Nanobody mutations against a Bacillota ribosomal L7Ae/L30e/S12e/Gadd45 family protein

Target sequence: MNDSLLPSIGLARKAGKLILGFDAVSTACKNGTAALVLLSEDLSPKSRKEIVRIAQQYEIRWFDAPFQMGDIDRLLHKRAGILAVSDEGFVRMFLKHLPAHEKEDQTI

Starting nanobody, the binder, numbered sequentially along its chain: QVQLVESGGGSVQAGGSLRLSCAASGVTSSIRFMGWFRQAPGKQREFVAAIFPKSGGTYYADSVKGRFTITRDNAKNTMYLQMDSLKPEDTAVYYCNAFPKSSSGLYEDYWGQGTQVTVSS

Computed backbone of the complex, before any changes:
């Protein structure tokens, strides 16, 4: 596992560029402020299906990522399985820290 | 307890250079990243640069890319920010940040007290 992904998520939060949770990320996809969506491994199939449909509809790039909701809770003191970043610099950072197989084309 | 001490701030004219240092002491756990943030009067604190000790990866805000360079001396737990081609827009208080992971697995967030950088035209 890339040990830099979770710290990168923490950095995005401190920089004010991280969006957490289904409702906030859905809104960010619809209004164009989401630049990248990441989904936890333990996200429910129903939640995953719904957020992927929204990301696809609004042409927002998304990936499954190697973290659990519990990792986010330990990192940010908030349990979340759906994250987005609103900044292209953080998109580049996150993409460098994702394992290669997680980068297969999951965009629209 | 981790303590972060910044140094190297000051006043320079536009086009000049400064080098900031951040010395970390009391480190008993793995630092997962170190970085610089800055805050200008009336503005929100913004990300400047970060270094990830394990991978050696460095990252920069678009506004400083190509002008600022972050480095780290692993042996001394000291981080540096070389700031070249400074602009008046770089005027701010610069804060060092470190993000160690505790033995319980929780991430701990430490900030320095800040050092003033003033760039006059």
């Amino acid at each position: 596992m890339n040990d830099s992904l979770l710290p990168s998520i923490g950095l995005a939060r401190k920089a004010g560029k991280l969006i957490l949770g289904f409702d906030a990320v859905s809104t960010a996809c619809k209004n164009g402020t989401a630049a990248l969506v990441l989904l936890s491994e333990d996200l429910s199939p129903k939640s995953r299906k719904e957020i992927v449909r929204i990301a696809q509809q609004y042409e927002i790039r998304w990936f499954d990522a190697p973290f659990q909701m519990g990792d986010i809770d330990r990192l940010l003191h908030k349990r979340a399985g759906i994250l987005a970043v609103s900044d292209e610099g953080f998109v580049r950072m996150f993409l460098k820290h994702l394992p290669a197989h997680e980068k297969e084309d999951q965009t629209i | 307890q981790v303590q972060l001490v910044e140094s190297g701030g000051g006043s320079v004219q536009a086009g000049g250079s400064l080098r900031l240092s951040c010395a970390a002491s009391g480190v008993t756990s793995s630092i997962r990243f170190m970085g610089w943030f800055r805050q200008a009067p009336g503005k929100q604190r913004e990300f400047v640069a970060a270094i990830f000790p394990k991978s050696g990866g460095t990252y920069y805000a678009d506004s400083v890319k190509g002008r600022f360079t972050i480095t780290r001396d692993n042996a001394k737990n000291t981080m540096y920010l070389q700031m070249d081609s400074l602009k008046p827009e770089d005027t701010a208080v610069y804060y060092c940040n470190a993000f160690p992971k505790s033995s319980s697995g929780l991430y701990e967030d430490y900030w320095g007290q800040g050092t003033q950088v003033t760039v006059s035209s």

All structures here are predicted, and every binding outcome is computed from their interfaces rather than measured.

Q: What does Phe99→Ile/Leu106→Phe do in the binder's CDR3?

A: The calculation strongly disfavors it relative to the start, our initial running best. Phe99 originally rests against target Pro7 and Leu75, and Leu106 against target Arg74. The variant cannot be placed reliably, so neither its contacts nor the responsible mutation can be identified.

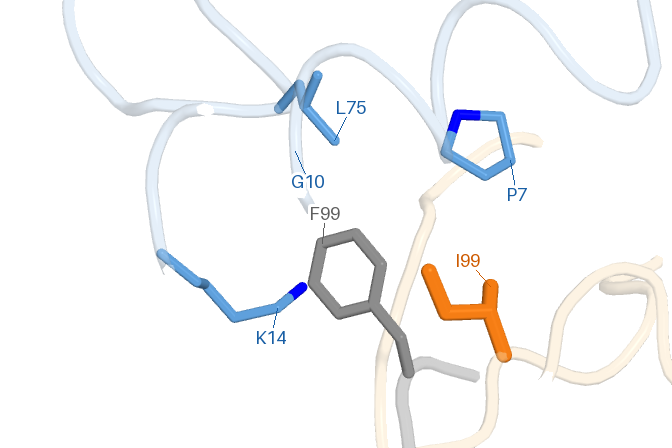
Phe99→Ile near target Pro7, Gly10, Lys14 and Leu75, with the old side chain gray, the new one orange and target residues blue. Dashes in these pictures mark polar contacts in a single prediction; the text counts only contacts that most of the models share.

Q: How does Phe52→Ile/Leu106→Ile compare with the start?

A: The modelled interaction gets much weaker, again without a trustworthy pose. Phe52 in CDR2 normally covers target Pro7, Ser8, Met93 and His97. Isoleucine may be too small to span that patch, although position 106 changes too.

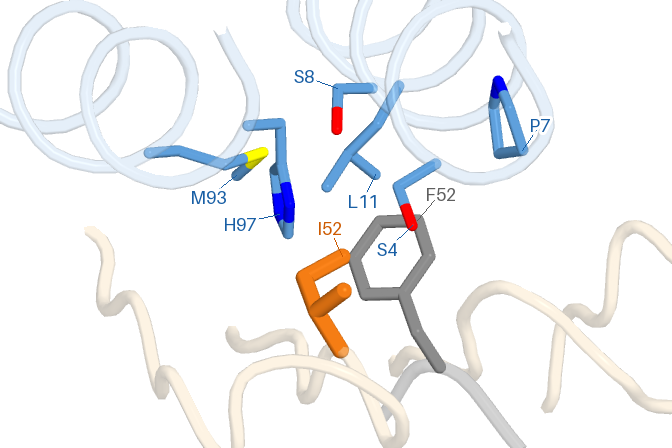
Phe52→Ile with target Pro7, Ser8, Leu11, Met93 and His97.

Q: What happens with Gly57→Asp/Leu106→Ile?

A: The calculation favors this trial, and both mutations enter the running best. In CDR2, Gly57 has no lasting contact, whereas the negatively charged Asp57 forms a salt bridge with target Lys96. Ile106 only grazes target Arg74, and binder Phe33 gains contact with target Pro7. Since Ile106 is accommodated here, Phe52→Ile is the likelier cause of the previous loss.

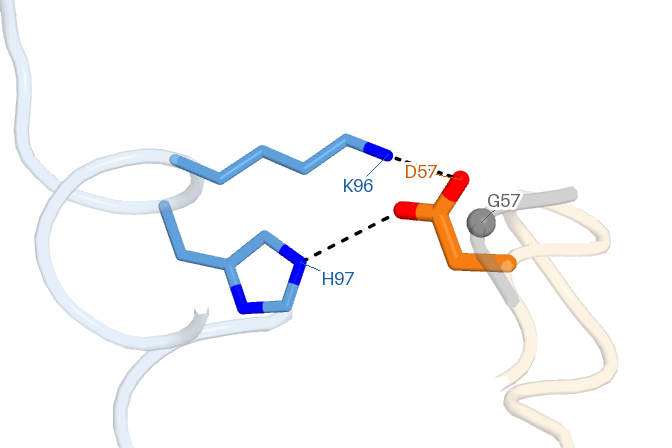
Gly57→Asp with target Lys96 and His97.

Q: What comes of Phe99→Tyr/Tyr107→Thr in CDR3?

A: It is heavily disfavored by the calculation. In the running best, Phe99 meets target Lys14 and Leu75, while Tyr107 lies against target Leu6, Pro7 and Leu75. The variant's pose is uncertain. Adding a hydroxyl at one position and removing a ring at the other could each disturb this largely nonpolar patch.

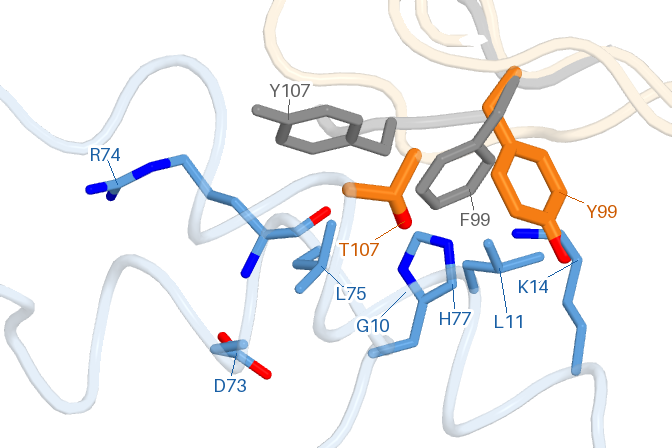
Phe99→Tyr/Tyr107→Thr laid onto the earlier design's pose, with target Gly10, Leu11, Lys14, Arg74 and Leu75.

Q: How does Asn97→Val/Ile106→Thr fare?

A: The modelled interaction weakens sharply. Binder Asn97, at the base of CDR3, touches target Lys14, but valine does not. Thr106 gives up isoleucine's faint contact with target Arg74. Asparagine's polar amide may suit the neighboring lysine better, but the pair cannot be separated.

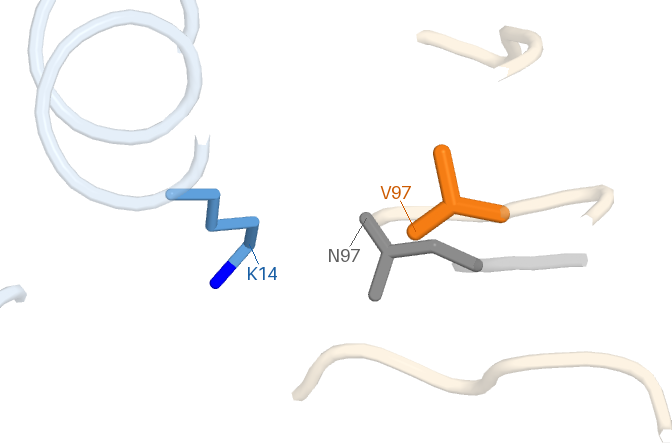
Asn97→Val beside target Lys14.

Q: What is the effect of Pro100→Ala/Lys101→Pro?

A: The modelled interaction gets much stronger, and the running best takes both mutations. Neither CDR3 position holds a contact before or after, so moving the rigid proline may act through loop shape.

Elsewhere, binder Tyr59 gains a hydrogen bond to target Asp87 and settles against Asp87 and Phe90. Binder Lys65 no longer sits near the like charge of target Arg92. The binder also loses Arg32's salt bridge to target Asp3 and Phe37's contact with target Leu11.

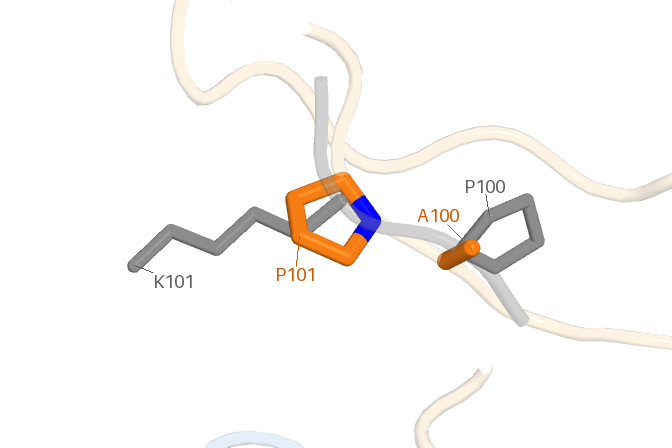
Pro100→Ala/Lys101→Pro, with no target residue close enough to draw.

Q: Where does Tyr59→Phe/Asp109→Ser lead?

A: The calculation disfavors it by a wide margin. In CDR2, Phe59 retains target Gly89, Phe90 and Met93 but, lacking a hydroxyl, loses the hydrogen bond to Asp87. In CDR3, Ser109 replaces a salt bridge to target Lys14 with a hydrogen bond. Binder Tyr107 also loses its backbone hydrogen bond to target His77. Any of these changes could contribute.

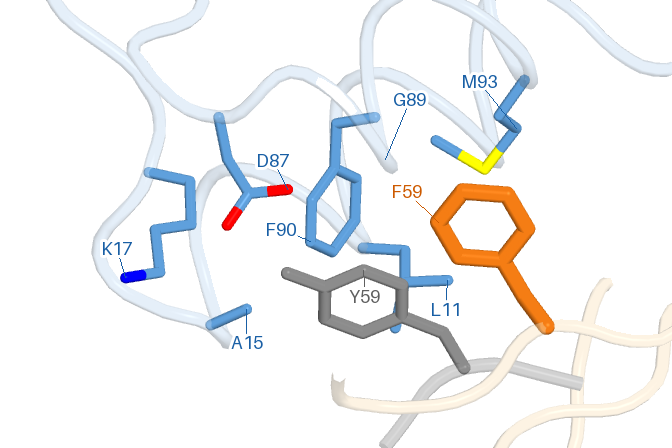
Tyr59→Phe with target Asp87, Gly89, Phe90 and Met93.

Q: What does restoring the original residues with Asp57→Gly/Ile106→Leu do?

A: The modelled interaction gets weaker. Leu106 sits more fully against target Arg74, but the salt bridge to target Lys96 disappears, and binder Phe99 leaves target Gly10. This agrees with the earlier preference for Asp57 and Ile106 as a pair.

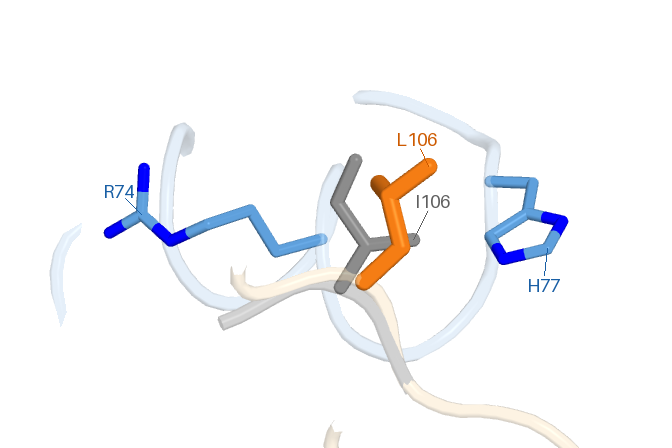
Ile106→Leu with target Arg74 and His77.

Q: How is Tyr107→Val/Asp109→Gly judged?

A: It is strongly disfavored by the calculation, with no dependable pose. In the running best, Tyr107 leans on target Leu75 and makes backbone hydrogen bonds with target Arg74 and His77, while Asp109 pairs with target Lys14. Removing the ring and the charge together probably leaves CDR3 poorly anchored.

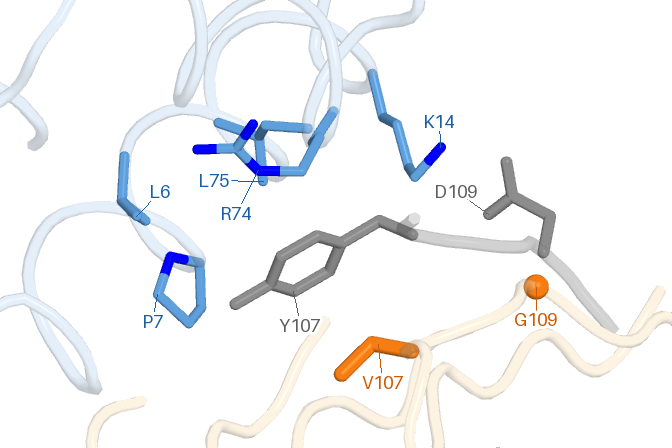
Tyr107→Val/Asp109→Gly laid onto the earlier design's pose, with target Lys14, Arg74 and Leu75.

Q: What follows from Tyr59→Met/Phe99→Leu?

A: The modelled interaction is about unchanged, so the running best stays. Met59 loses target Asp87 but keeps Gly89, Phe90 and Met93. Leu99 contacts target Pro7 instead of Gly10, Lys14 and Leu75. In this combination, nonpolar chains can apparently stand in for both rings.

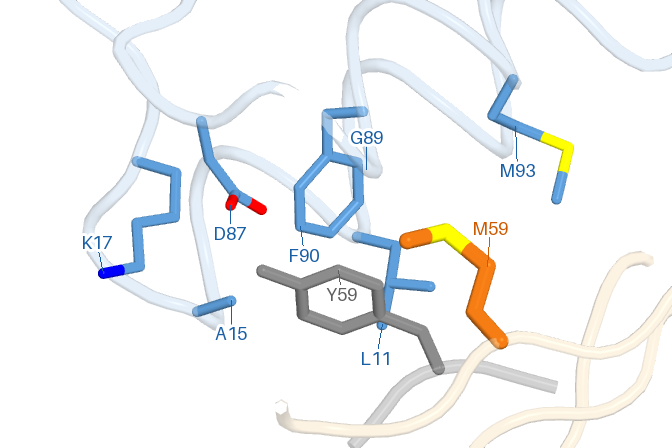
Tyr59→Met with target Asp87, Gly89, Phe90 and Met93.

Q: What about Asp57→Gln/Tyr59→Gln in CDR2?

A: The calculation has no clear preference, and neither mutation is kept. Gln57 loses the salt bridge and merely brushes target Met93 and Lys96. Gln59 leaves target Asp87 but contacts Leu11, Gly89, Phe90 and Met93, and hydrogen-bonds to the Gly89 backbone. That new bond may offset the losses.

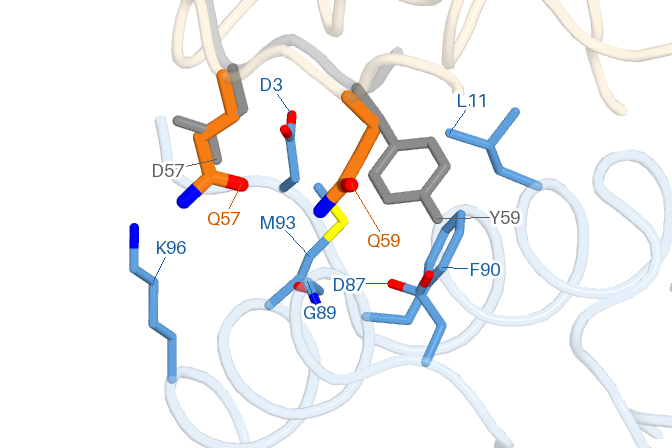
Asp57→Gln/Tyr59→Gln with target Asp87, Gly89, Phe90, Met93 and Lys96.

Q: What does Phe99→Ser/Gly105→His do in CDR3?

A: The modelled interaction becomes far weaker. Ser99 gives up the ring's contacts with target Gly10, Lys14 and Leu75, while His105, like glycine, only skims target Arg74. Binder Tyr107 also loses its backbone bond to Arg74. Lost nonpolar bulk at 99 is a plausible cause, though replacing glycine could strain the loop.

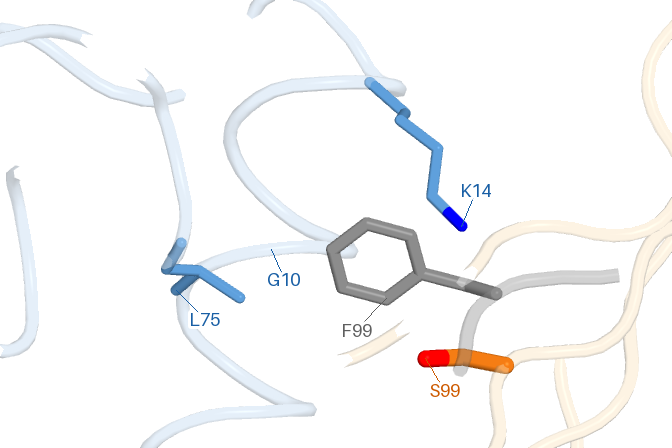
Phe99→Ser with target Gly10, Lys14 and Leu75.

Q: How does Arg32→Trp/Tyr59→Met turn out?

A: The calculation disfavors it. Trp32 in CDR1 adds target Leu6 to arginine's contact with Pro7, and Met59 exchanges target Asp87 for Leu11. Meanwhile, binder Phe99 loses target Gly10 and Lys14, and Tyr107 loses its backbone bond to target Arg74. Met59 was tolerated with Leu99, so the bulky tryptophan may be unsettling CDR3.

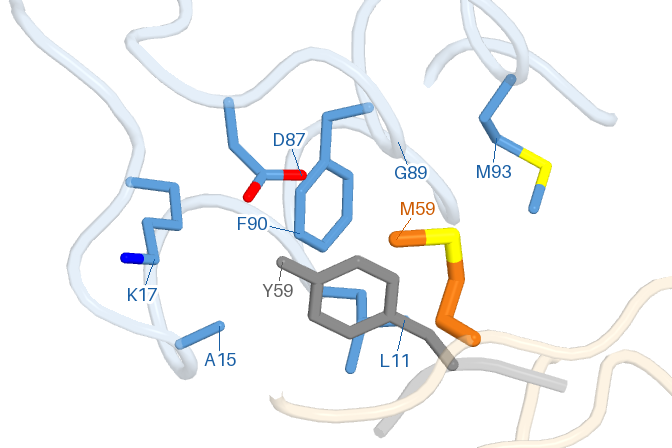
Tyr59→Met with target Leu11, Asp87, Gly89, Phe90 and Met93.

Q: What results from Pro101→Ser/Ile106→Leu?

A: The modelled interaction stays roughly level, and the running best is retained. Position 101 remains out of contact, and Leu106 rests on target Arg74. Binder Tyr107 loses its backbone bonds to target Arg74 and His77, so those bonds seem dispensable here. Tolerance of Leu106 hints that position 57 mattered more in the earlier reversal.

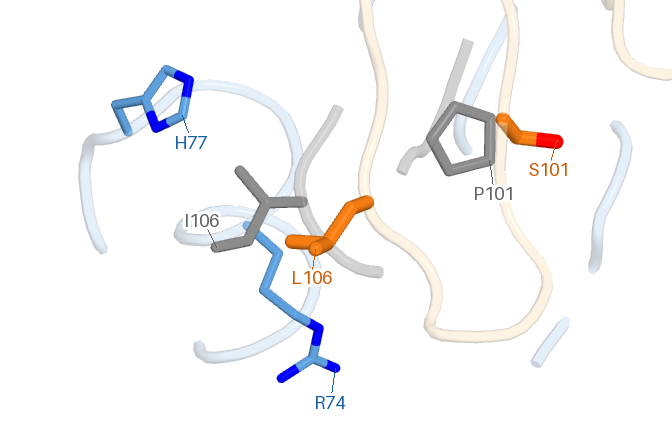
Pro101→Ser/Ile106→Leu with target Arg74 and His77.

Q: How does Tyr59→Leu/Tyr107→His compare?

A: It is disfavored by the calculation, and by a lot. Leu59 keeps target Gly89 and Phe90 but loses Asp87 and Met93. His107 retains target Leu75 and the backbone bond to His77, but not the bond to Arg74. Binder Phe99 also leaves target Gly10 and Lys14. Reduced coverage at several sites may add up.

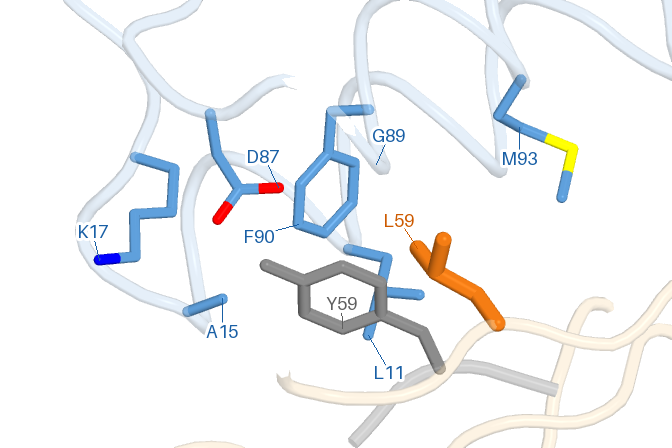
Tyr59→Leu with target Asp87, Gly89, Phe90 and Met93.

Q: What happens with Pro53→Thr/Ser102→Asn?

A: The modelled interaction gets stronger, and both mutations join the running best. Neither position 53 in CDR2 nor 102 in CDR3 has a persistent target contact before or after. The contacts do not explain this gain.

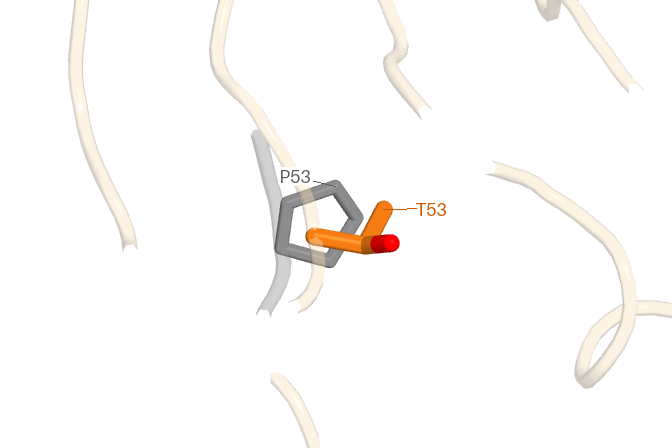
Pro53→Thr, with no target residue near enough to draw.

Q: What does Thr53→Val/Pro101→Lys change?

A: The calculation rates it about equal, so it is not carried forward. Val53, like threonine, stays off the target. Lys101 reaches from a previously noncontacting position to form a salt bridge with target Asp3, without a net gain. Proline at 101 again appears replaceable.

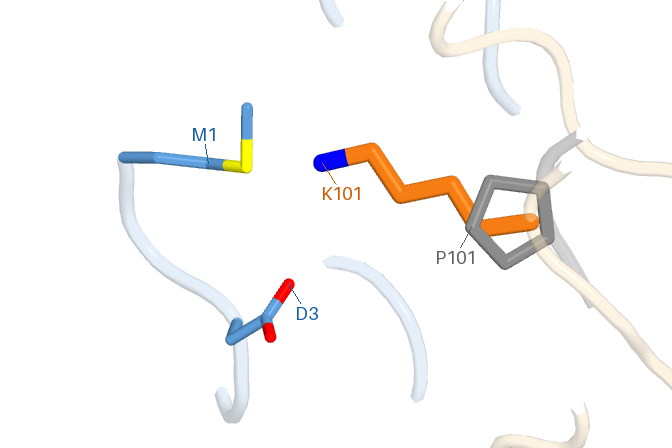
Pro101→Lys with target Met1 and Asp3.

Q: How does Arg32→Tyr/Tyr59→Phe do?

A: The modelled interaction is much weaker. Tyr32 keeps the contact with target Pro7, while Phe59 gains target Leu11 and loses Asp87. Binder Tyr107 loses its backbone bonds to target Arg74 and His77. Both Phe59 variants fare badly, but each carries another mutation, and the tolerated Met59 also lacks the Asp87 bond. The missing hydroxyl is therefore an incomplete explanation.

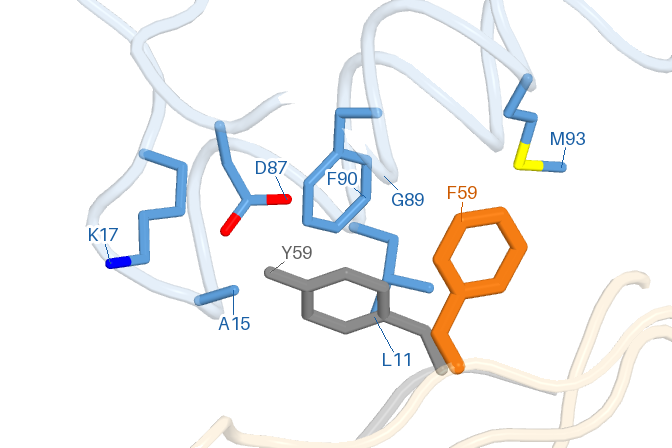
Tyr59→Phe with target Leu11, Asp87, Gly89, Phe90 and Met93.

Q: What is the outcome of Ile106→Leu/Tyr107→Ile?

A: The calculation strongly disfavors it. Position 106 trades target His77 for a glancing contact with Arg74. Ile107 hardly reaches target Leu75 and loses the backbone bonds, while binder Phe99 shifts from target Gly10 and Lys14 to Pro7. Because Leu106 was tolerated earlier, losing the tyrosine is the likelier cause.

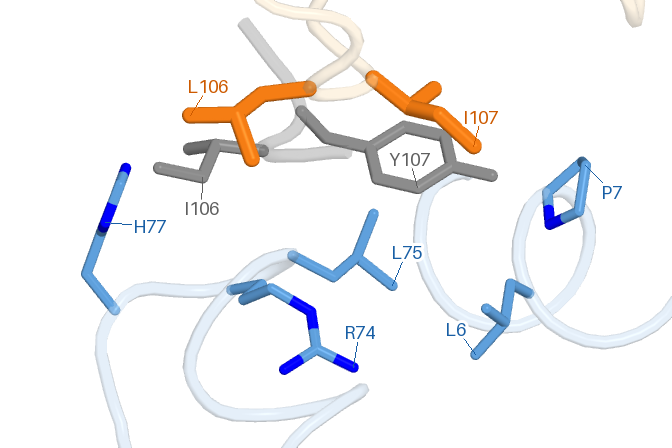
Ile106→Leu/Tyr107→Ile with target Arg74, Leu75 and His77.

The overall best carries Pro53→Thr/Gly57→Asp/Pro100→Ala/Lys101→Pro/Ser102→Asn/Leu106→Ile. It has a confidently predicted interface and is strongly favored over the start by the calculation.

Final sequence: QVQLVESGGGSVQAGGSLRLSCAASGVTSSIRFMGWFRQAPGKQREFVAAIFTKSGDTYYADSVKGRFTITRDNAKNTMYLQMDSLKPEDTAVYYCNAFAPNSSGIYEDYWGQGTQVTVSS

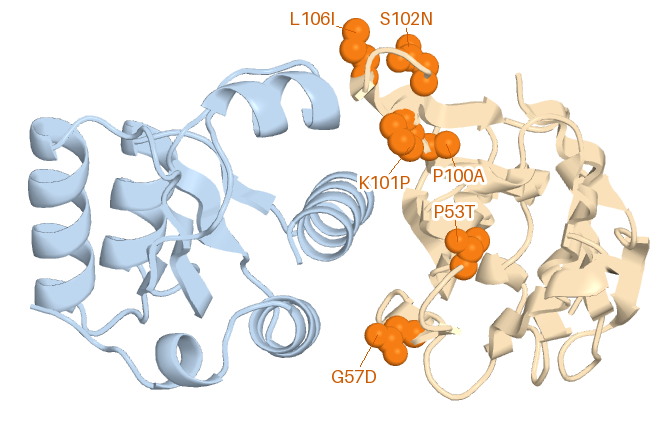
The final complex, with the target pale blue, the binder pale orange and side chains that differ from the start as orange spheres.

Against this target, the predictions favor nonpolar coverage of the helical surface around Pro7, Leu11, Lys14 and Met93. Binder Phe33 and Phe52 supply much of it, supported by Arg32, Ala50 and framework Phe37 and Phe47. They also favor a sizeable nonpolar side chain at binder 99, phenylalanine or possibly leucine, and tyrosine at 107 against target Leu75. Binder 59 should cover target Gly89, Phe90 and Met93. Tyrosine does so while bonding to Asp87, and methionine or glutamine can serve in some combinations.

The favored design sets binder Asp109 against target Lys14 and Asp57 against target Lys96, though the latter bridge can be traded away. Loop positions outside the interface deserve attention too, since the largest computed gain comes from the pair at 100 and 101. The predictions argue against replacing Tyr107, shrinking Phe52, and placing isoleucine or polar residues at 99, aromatics at 32, or phenylalanine or leucine at 59. They also disfavor the variants lacking Asn97 or Asp109. All these cautions are inferred from paired mutations.